A tryptophan on a strand gives this site its character: a broad, flat aromatic surface, with nonpolar side chains around it and charged ones within reach. It belongs to a PepSY domain-containing protein from unclassified Cohnella, the target here, and the binder set against it is a minibinder of 65 residues. The structures and the outcomes below are all computed, none measured, so whether any design really binds is unknown.

Target sequence: MLFEKLKLALMIVPIFFMAGCSAPEPVSQDYAALTNKQTNKTIALGMKEEEITDILGEPETKDDESLTDLALYNYGNGLTVGFREGKAIWLVLESAESGYATKIGELTVGKSLEQAKQAYAFEGSPGKGPFDFIHTFKLLVEDNKVIGQLLEAEGTPYYWIECYIDEDGIIYKLLITNHEMIEPPAD

Starting binder sequence: MKLRELQKLLISFDVDEAMEIFKILYHHYDKLSDINQDELSFIYNMLENYYGEEEFDKAEEKIKK

Predicted starting complex, target first:
Amino acid sequence: MLFEKLKLALMIVPIFFMAGCSAPEPVSQDYAALTNKQTNKTIALGMKEEEITDILGEPETKDDESLTDLALYNYGNGLTVGFREGKAIWLVLESAESGYATKIGELTVGKSLEQAKQAYAFEGSPGKGPFDFIHTFKLLVEDNKVIGQLLEAEGTPYYWIECYIDEDGIIYKLLITNHEMIEPPAD
Amino acid sequence: MKLRELQKLLISFDVDEAMEIFKILYHHYDKLSDINQDELSFIYNMLENYYGEEEFDKAEEKIKK
Repeated sequence: MLFEKLKLALMIVPIFFMAGCSAPEPVSQDYAALTNKQTNKTIALGMKEEEITDILGEPETKDDESLTDLALYNYGNGLTVGFREGKAIWLVLESAESGYATKIGELTVGKSLEQAKQAYAFEGSPGKGPFDFIHTFKLLVEDNKVIGQLLEAEGTPYYWIECYIDEDGIIYKLLITNHEMIEPPAD
Repeated sequence: MKLRELQKLLISFDVDEAMEIFKILYHHYDKLSDINQDELSFIYNMLENYYGEEEFDKAEEKIKK
């Protein structure tokens, strides 16, 4: 009980101090970026297809089954990037083997939901109905910063991050997209 | 039909009707490709966002049986 409370406080405090003491404060795009620590390369939502190709090379396969007009490029080892109109809007990790993990919190397959909550400093939203295995973080963006999770308020832009969670709370799929995939189409 | 047009069609119904249509789409979920499964989950979330959580939850409860 006391030990558990102290453990939570220690986990929160280091995150706060690291953001303020050891590195520049994150910008909003950092929450929608994957980084490979071995190559020191980063990919993120909003990057053009050519920029992603310069970093990742050609995809192993392409998938044209998308109903949302995504051009899905599979780079192997569980890494997929989805492009719409030549711009990355969809990042997926289905394995830790690509070497890529989230820039914020170094999340990938095998990390826990609790680690994701710590990384984003939000509880997120548990899955519902037939998708109760998907825990979601909706991160509102304002002035190039993440300023909070949208509860019931309308607002764009935001990032939409899904953690697919097994029975032990372990991430087996991580998906990063934005409001363009979620919001109903305008007339 | 593009998914964007399907989304527009779904929100032209009331929430109960939209959820019945979603149930039909979900019937074959396990046989869909990975991308189509992901896209169906986004339709689910879009409907919740559009109709509001309270009305969406009420409609979903009606179709679970």

That tryptophan is the target's W90. In the starting model, the binder's third helix lays I35, D38 and F42 against it. The same helix reaches two target loops, one running from E65 to D69 and the other holding K128, P130 and F131. The binder's first loop and first helix lie near the target's P184 and P185.

Each design below makes one swap in the parent sequence, meaning the best design so far. A swap that ranks higher joins the parent sequence; otherwise the parent stays as it is.

## D34→R, near a target glutamate

What happens when a binder loop residue changes its charge? D34 sits close to the target's E94, negative beside negative, and the swap puts a positive arginine there.

Predicted binding is unchanged, and the parent sequence stays. R34 does form a salt bridge with E94 and rests against it, but it also comes near the target's K173, another positive charge. The gain and the cost may roughly cancel.

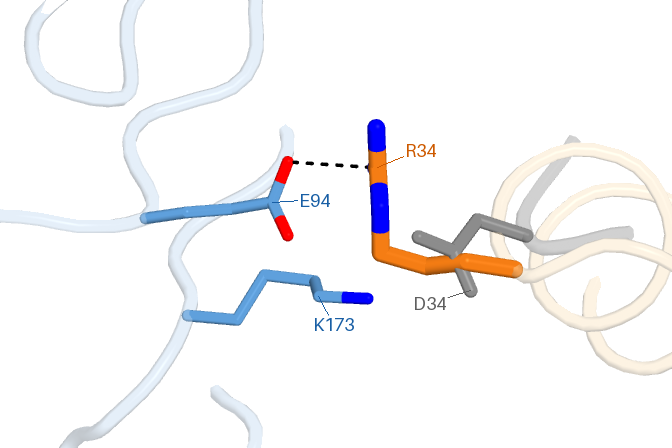
The swap D34→R beside the target's E94 and K173, with the old side chain in gray, the new one in orange and the target's residues in blue. These views use one predicted model apiece and draw its polar contacts as dashes; the discussion ignores those that don't recur across predictions.

## Y44→D, facing the 128–131 loop

Does the third helix need an aromatic ring here? The binder's Y44 lies against the target's K128, P130 and F131, and the swap replaces it with a small, negative aspartate.

The design ranks level with the parent sequence, which is kept. D44 touches only F131, and the binder's Y26 loses its own contact with F131, while L40 gains one. The contacts alone don't explain why so much lost surface costs so little.

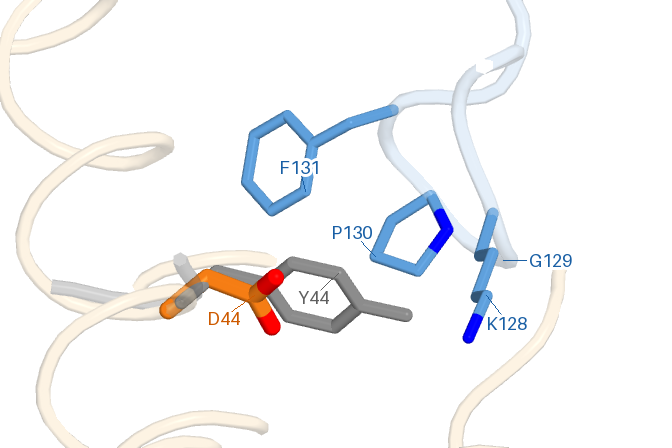
The swap Y44→D near the target's K128, G129, P130 and F131.

## N36→Y, against the 65–69 loop

Is there room for a large side chain at the start of the third helix? The binder's N36 hydrogen-bonds through its side chain to the backbone of the target's E65 and rests against L67. The swap brings in a much bulkier tyrosine.

This design ranks lower, so the parent sequence carries on. The model gives no dependable placement for the variant, so there are no new contacts to read. Tyrosine's size is a likely reason, since asparagine is far smaller.

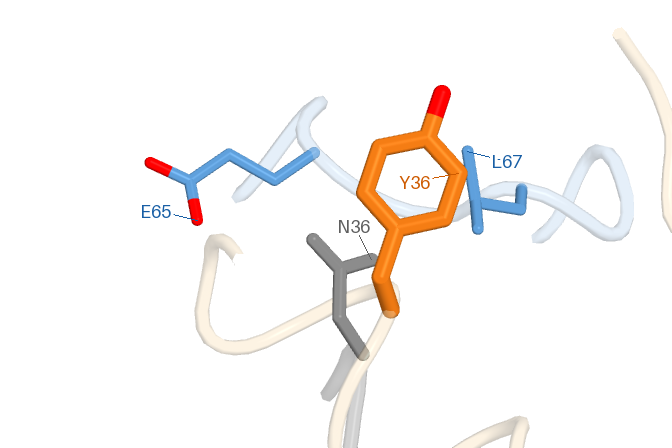
The swap N36→Y laid onto the parent's pose, near the target's E65 and L67.

## Y26→F, losing a hydroxyl

How much does one hydroxyl matter? The binder's Y26, on the second helix, lies against the target's P130 and F131. Phenylalanine keeps the ring and drops the polar group.

Predicted binding is unchanged, and the parent sequence remains in place. F26 rests on the same two residues. The ring probably supplies most of what this position offers, as the hydroxyl makes no hydrogen bond to the target in the parent model.

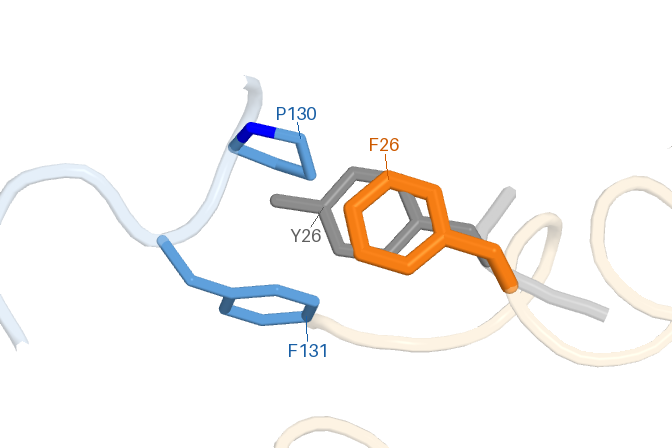
The swap Y26→F beside the target's P130 and F131.

## E39→R, at the centre of a hydrogen-bond cluster

Can a positive side chain stand in for a negative one among several hydrogen bonds? The binder's E39, on the third helix, bonds to the target's S66 and T68 and to the backbone of L67 and T68. It also lies against all three residues.

With arginine, the design is predicted to bind more weakly, and the swap is dropped. No reliable pose comes out, so the new contacts are unknown. Arginine reverses the charge, which plausibly disrupts that network.

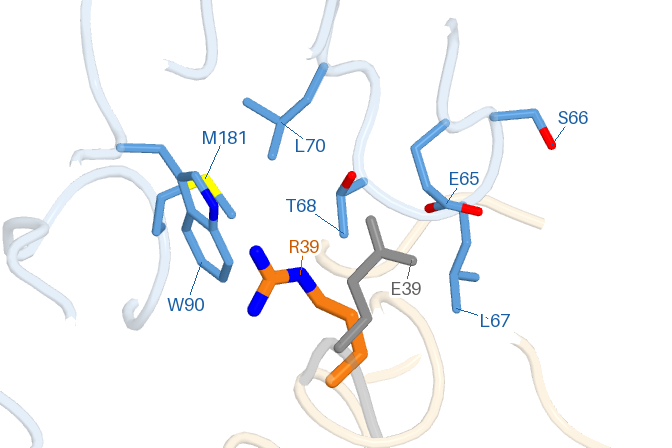
The swap E39→R near the target's E65, S66, L67, T68, L70, W90 and M181.

## Y44→Q, back at the 128–131 loop

What if the ring at 44 gives way to a neutral, polar chain? The binder's Y44 still covers the target's K128, P130 and F131 in the parent sequence, and glutamine offers no aromatic surface.

This design ranks lower, and the parent is unchanged. The variant has no trustworthy pose. Losing the ring could be to blame, but aspartate loses it too and ranks level, so the contacts leave this result unexplained.

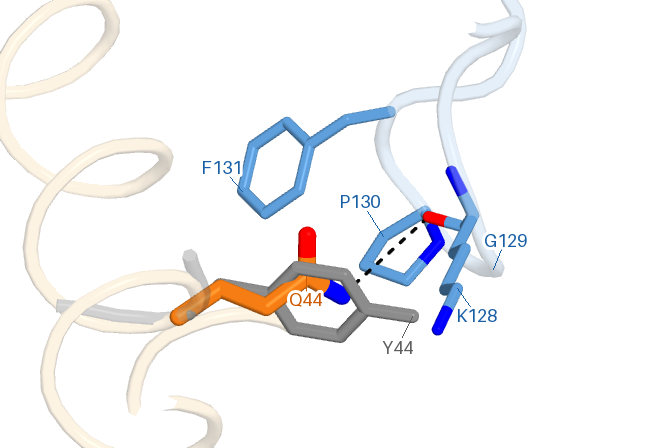
The swap Y44→Q near the target's K128, G129, P130 and F131.

## R4→F, beside the target's prolines

Would a nonpolar ring suit the binder's first loop? R4 rests on the target's P185, hydrogen-bonds to the backbone of E180 and sits near R84, a like charge. The swap trades all of that polarity for phenylalanine.

Predicted binding comes out unchanged, so the parent sequence is retained. F4 lies against both P184 and P185, while the binder's Q7 and Y50 each lose a proline contact. New nonpolar contact may be making up for the lost hydrogen bond.

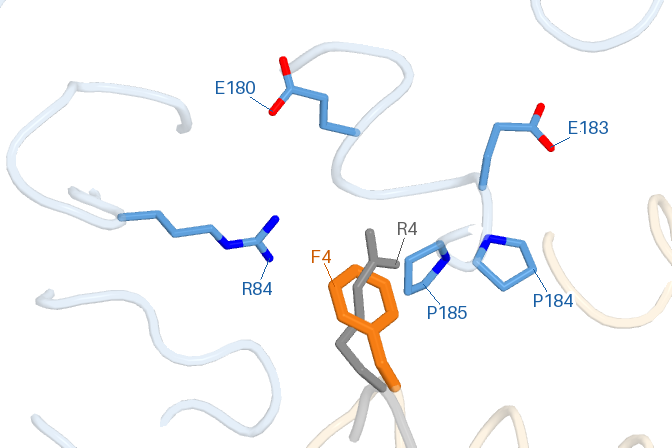
The swap R4→F near the target's R84, E180, E183, P184 and P185.

## S41→H, between F131 and E162

Can a larger side chain make more of this spot on the third helix? The binder's S41 is small and touches only the target's F131. Histidine adds an aromatic ring that can also hydrogen-bond.

The design ranks higher, and S41→H joins the parent sequence. H41 lies against F131 and I134 and hydrogen-bonds to E162. Its greater size and its polarity both seem to find partners here, though the binder's Y29 loses its contact with F131.

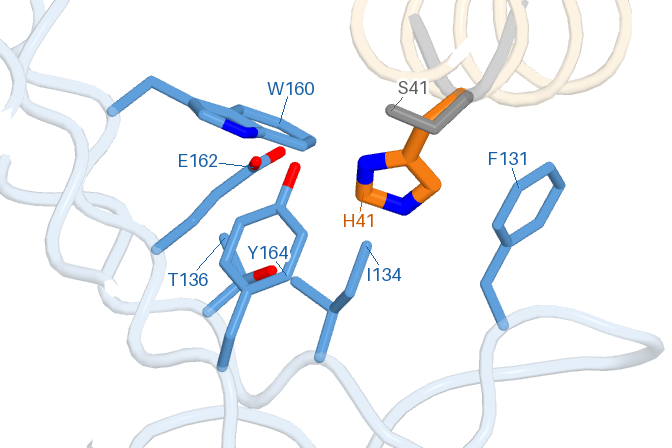
The swap S41→H among the target's F131, I134, T136, W160, E162 and Y164.

## Y50→F, near P184

Does the far end of the third helix depend on its tyrosine? The binder's Y50 rests against the target's P184, and the swap removes only its hydroxyl.

Ranking is level with the parent sequence, which stays. F50 keeps no steady contact with the target, so the touch on P184 probably contributes little.

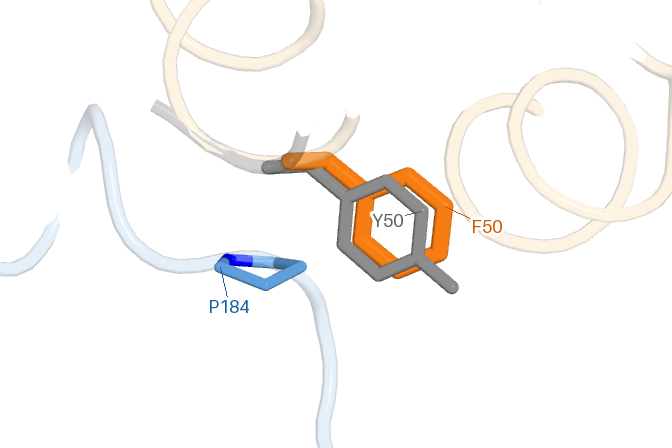
The swap Y50→F near the target's P184.

## F42→P, in the nonpolar pocket

How much does the binder's most buried-looking ring contribute? F42 lies against the target's W90, W160, E162, L175, T177, M181 and I182. Proline is smaller, and it usually fits poorly inside a helix.

Even so, predicted binding is about the same, and the parent keeps its phenylalanine. P42 touches only W90 and I182, and the binder's I35 loses E65 and S66. Nothing in the contacts accounts for such tolerance, so this result deserves caution.

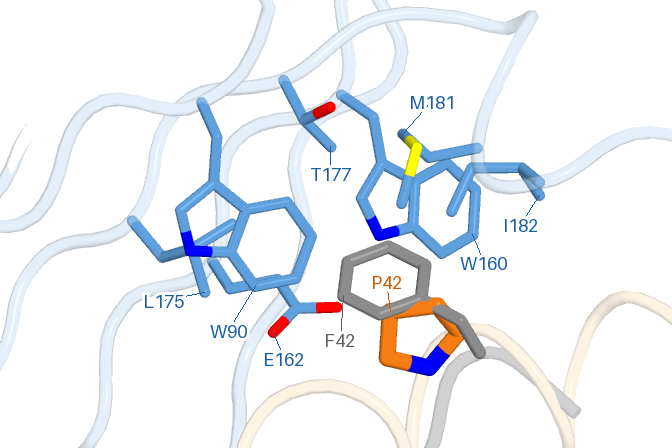
The swap F42→P among the target's W90, W160, E162, L175, T177, M181 and I182.

## Y44→W, a bigger ring at the same loop

Does a larger aromatic gain anything over tyrosine? The binder's Y44 lies against the target's K128, P130 and F131, and tryptophan offers more surface.

Predicted binding is again unchanged, and the parent sequence holds. W44 covers G129, P130 and F131 but leaves K128, and the binder's D57 loses its salt bridge with that lysine. One aromatic seems to serve about as well as the other.

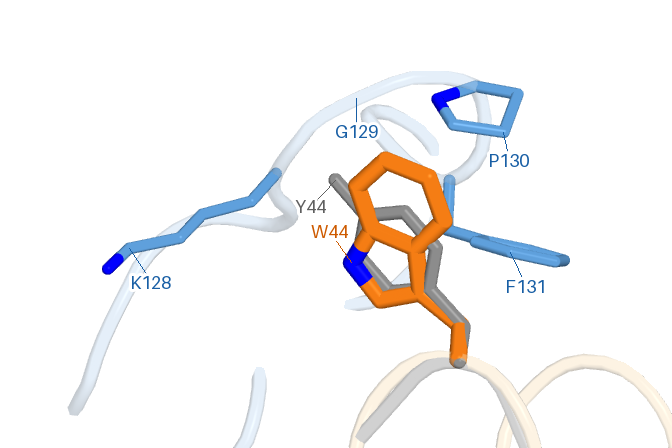
The swap Y44→W near the target's K128, G129, P130 and F131.

## F42→R, a charge in the nonpolar pocket

And if position 42 carries a charge? The binder's F42 still sits among the target's W90, W160, E162, L175, T177, M181 and I182, and arginine is long and positive.

This design ranks far lower, and the parent sequence is untouched. The model finds no dependable pose. A charged group is probably a poor match for surroundings that are largely nonpolar.

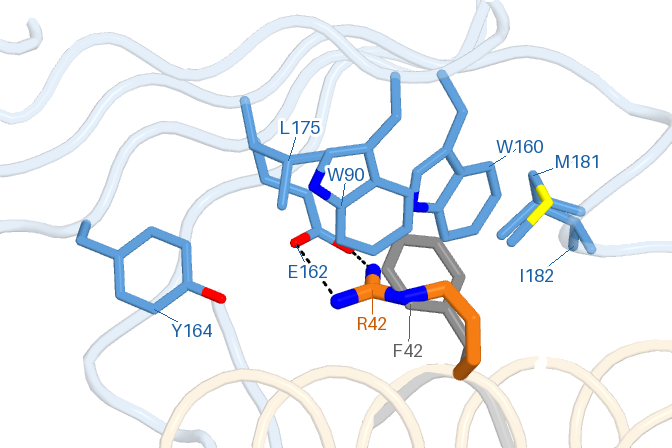
The swap F42→R near the target's W90, W160, E162, Y164, L175, M181 and I182.

## E39→R, now alongside H41

Does the histidine now in the parent change the answer at 39? The binder's E39 has the same hydrogen bonds as before, to the target's S66 and T68 and to the backbone of L67 and T68.

Arginine is predicted to impair binding severely, and the swap goes no further. This time there is a pose to read: R39 still rests on L67 and T68, but its hydrogen bonds are gone, and the binder's N36 loses its bond to the backbone of E65. The missing polar network is the likely reason.

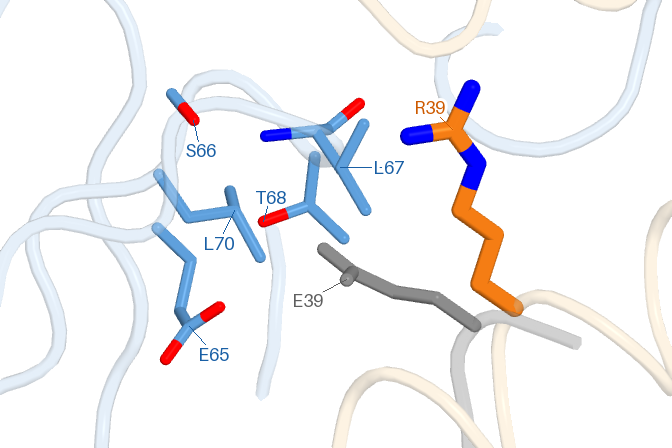
The swap E39→R, in the parent with H41, near the target's E65, S66, L67, T68 and L70.

## R4→E, reversing a charge in the first loop

Does the charge at position 4 matter? In the current parent model, the binder's R4 touches only the target's P185, and the swap makes it negative.

Predicted binding is unchanged, so R4 is kept. E4 just grazes P185, while the binder's K2 gains a salt bridge with D69 and M46 loses I182. With so little contact before or after, the side chain here probably has little influence.

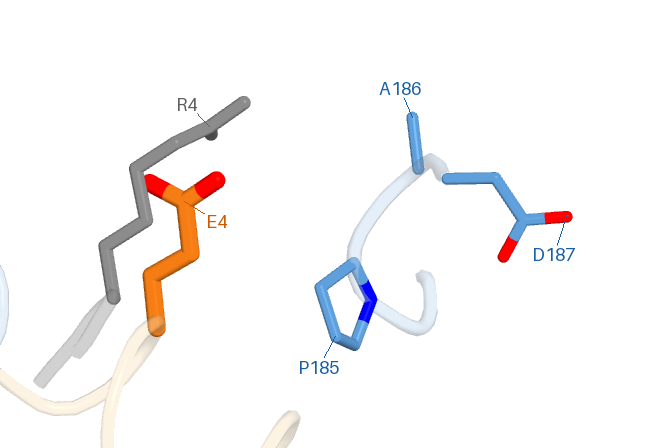
The swap R4→E near the target's P185, A186 and D187.

## F56→L, at the interface edge

Is a ring useful on the fourth helix? The binder's F56 only skims the target's K128, and leucine is smaller and not aromatic.

The design ranks on a par with the parent sequence, which stands. L56 has no steady contact with the target, and the neighbouring D57 loses its salt bridge with K128. F56 had little contact to lose, which fits the flat result.

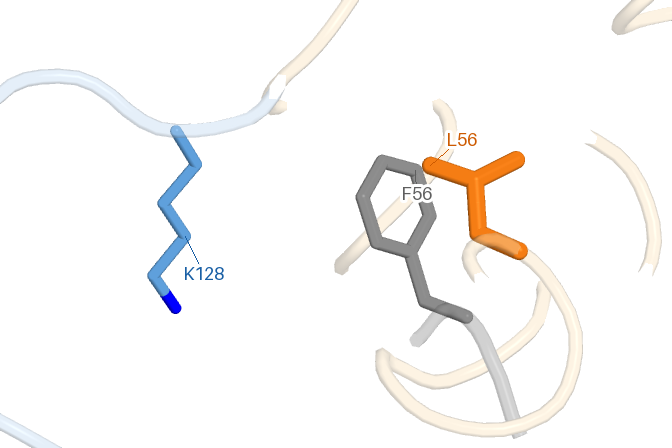
The swap F56→L near the target's K128.

## L3→Q, next to T68 and D69

Should the binder's first loop be greasy or polar? L3 rests against the target's T68, and glutamine replaces its nonpolar side chain with a polar one.

This design ranks far higher, and L3→Q is carried forward. Q3 itself only brushes D69. Elsewhere the binder's R4 now hydrogen-bonds to the backbone of E183 and L6 reaches L67, while I35 gives up E65 and S66. A polar side chain may suit these polar neighbours better, but the contacts don't account for so large a gain.

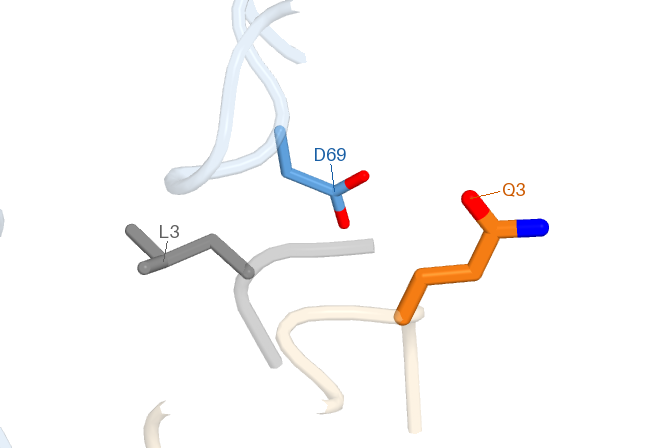
The swap L3→Q near the target's D69, with the old binder laid onto the new pose.

## L40→V, a small trim

Does one carbon less make a difference on the third helix? The binder's L40 lightly meets the target's F131, and valine is slightly shorter.

Predicted binding is unchanged, and the parent sequence keeps its leucine. V40 makes only faint contact with L67 and F131. The side chain stays nonpolar and peripheral, which fits the result, although Y26 loses its hydrogen bond to the backbone of P130.

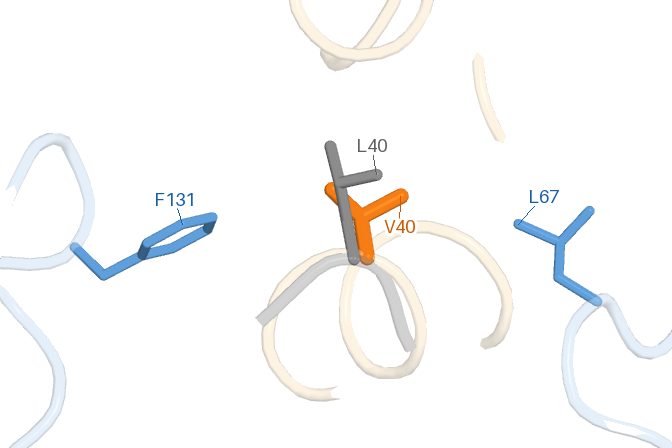
The swap L40→V near the target's L67 and F131.

## What this target wants

The best design overall is the starting binder with two swaps, S41→H and L3→Q. It ranks far higher than the start, and its modelled interface is a confident one.

Final binder sequence: MKQRELQKLLISFDVDEAMEIFKILYHHYDKLSDINQDELHFIYNMLENYYGEEEFDKAEEKIKK

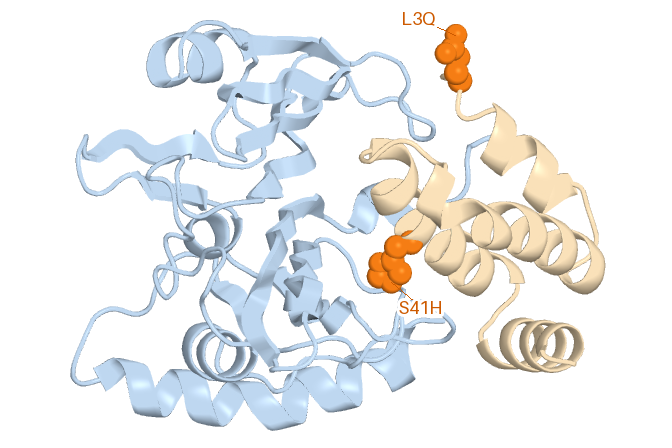
The whole final complex, with the target in pale blue, the binder in pale orange and the side chains that differ from the start as orange spheres.

The predictions favor a binder whose third helix carries the interface. At 39 they favor glutamate, which hydrogen-bonds along the target's S66–T68 stretch; arginine ranks lower both times it is tried. At 36 a small polar asparagine, bonded to the backbone of E65, does better than a bulky tyrosine.

Position 42 faces W90 and its nonpolar neighbours. Phenylalanine fills that space, and a positive charge is the thing to avoid. Proline ranks level, however, so the ring itself isn't shown to be essential. At 41, histidine does better than serine, apparently by reaching F131, I134 and E162 together.

Around K128, P130 and F131 the lesson is looser. At 26, tyrosine and phenylalanine rank alike, and nothing but a ring is tried. At 44, tyrosine, tryptophan and aspartate rank alike while glutamine falls behind, so no simple rule holds.

In the first loop, glutamine at 3 is strongly favored over leucine, for reasons the contacts leave open. Position 4 accepts arginine, phenylalanine or glutamate, and the single swaps tried at 34, 40, 50 and 56 also change little. These are places to adjust other properties at low predicted cost.

Some contacts are never tested. The binder's D38 pairs with the target's K173, and E48 and D57 pair with K128. Keeping those negative charges is a sensible expectation from simple charge matching, not something these designs show.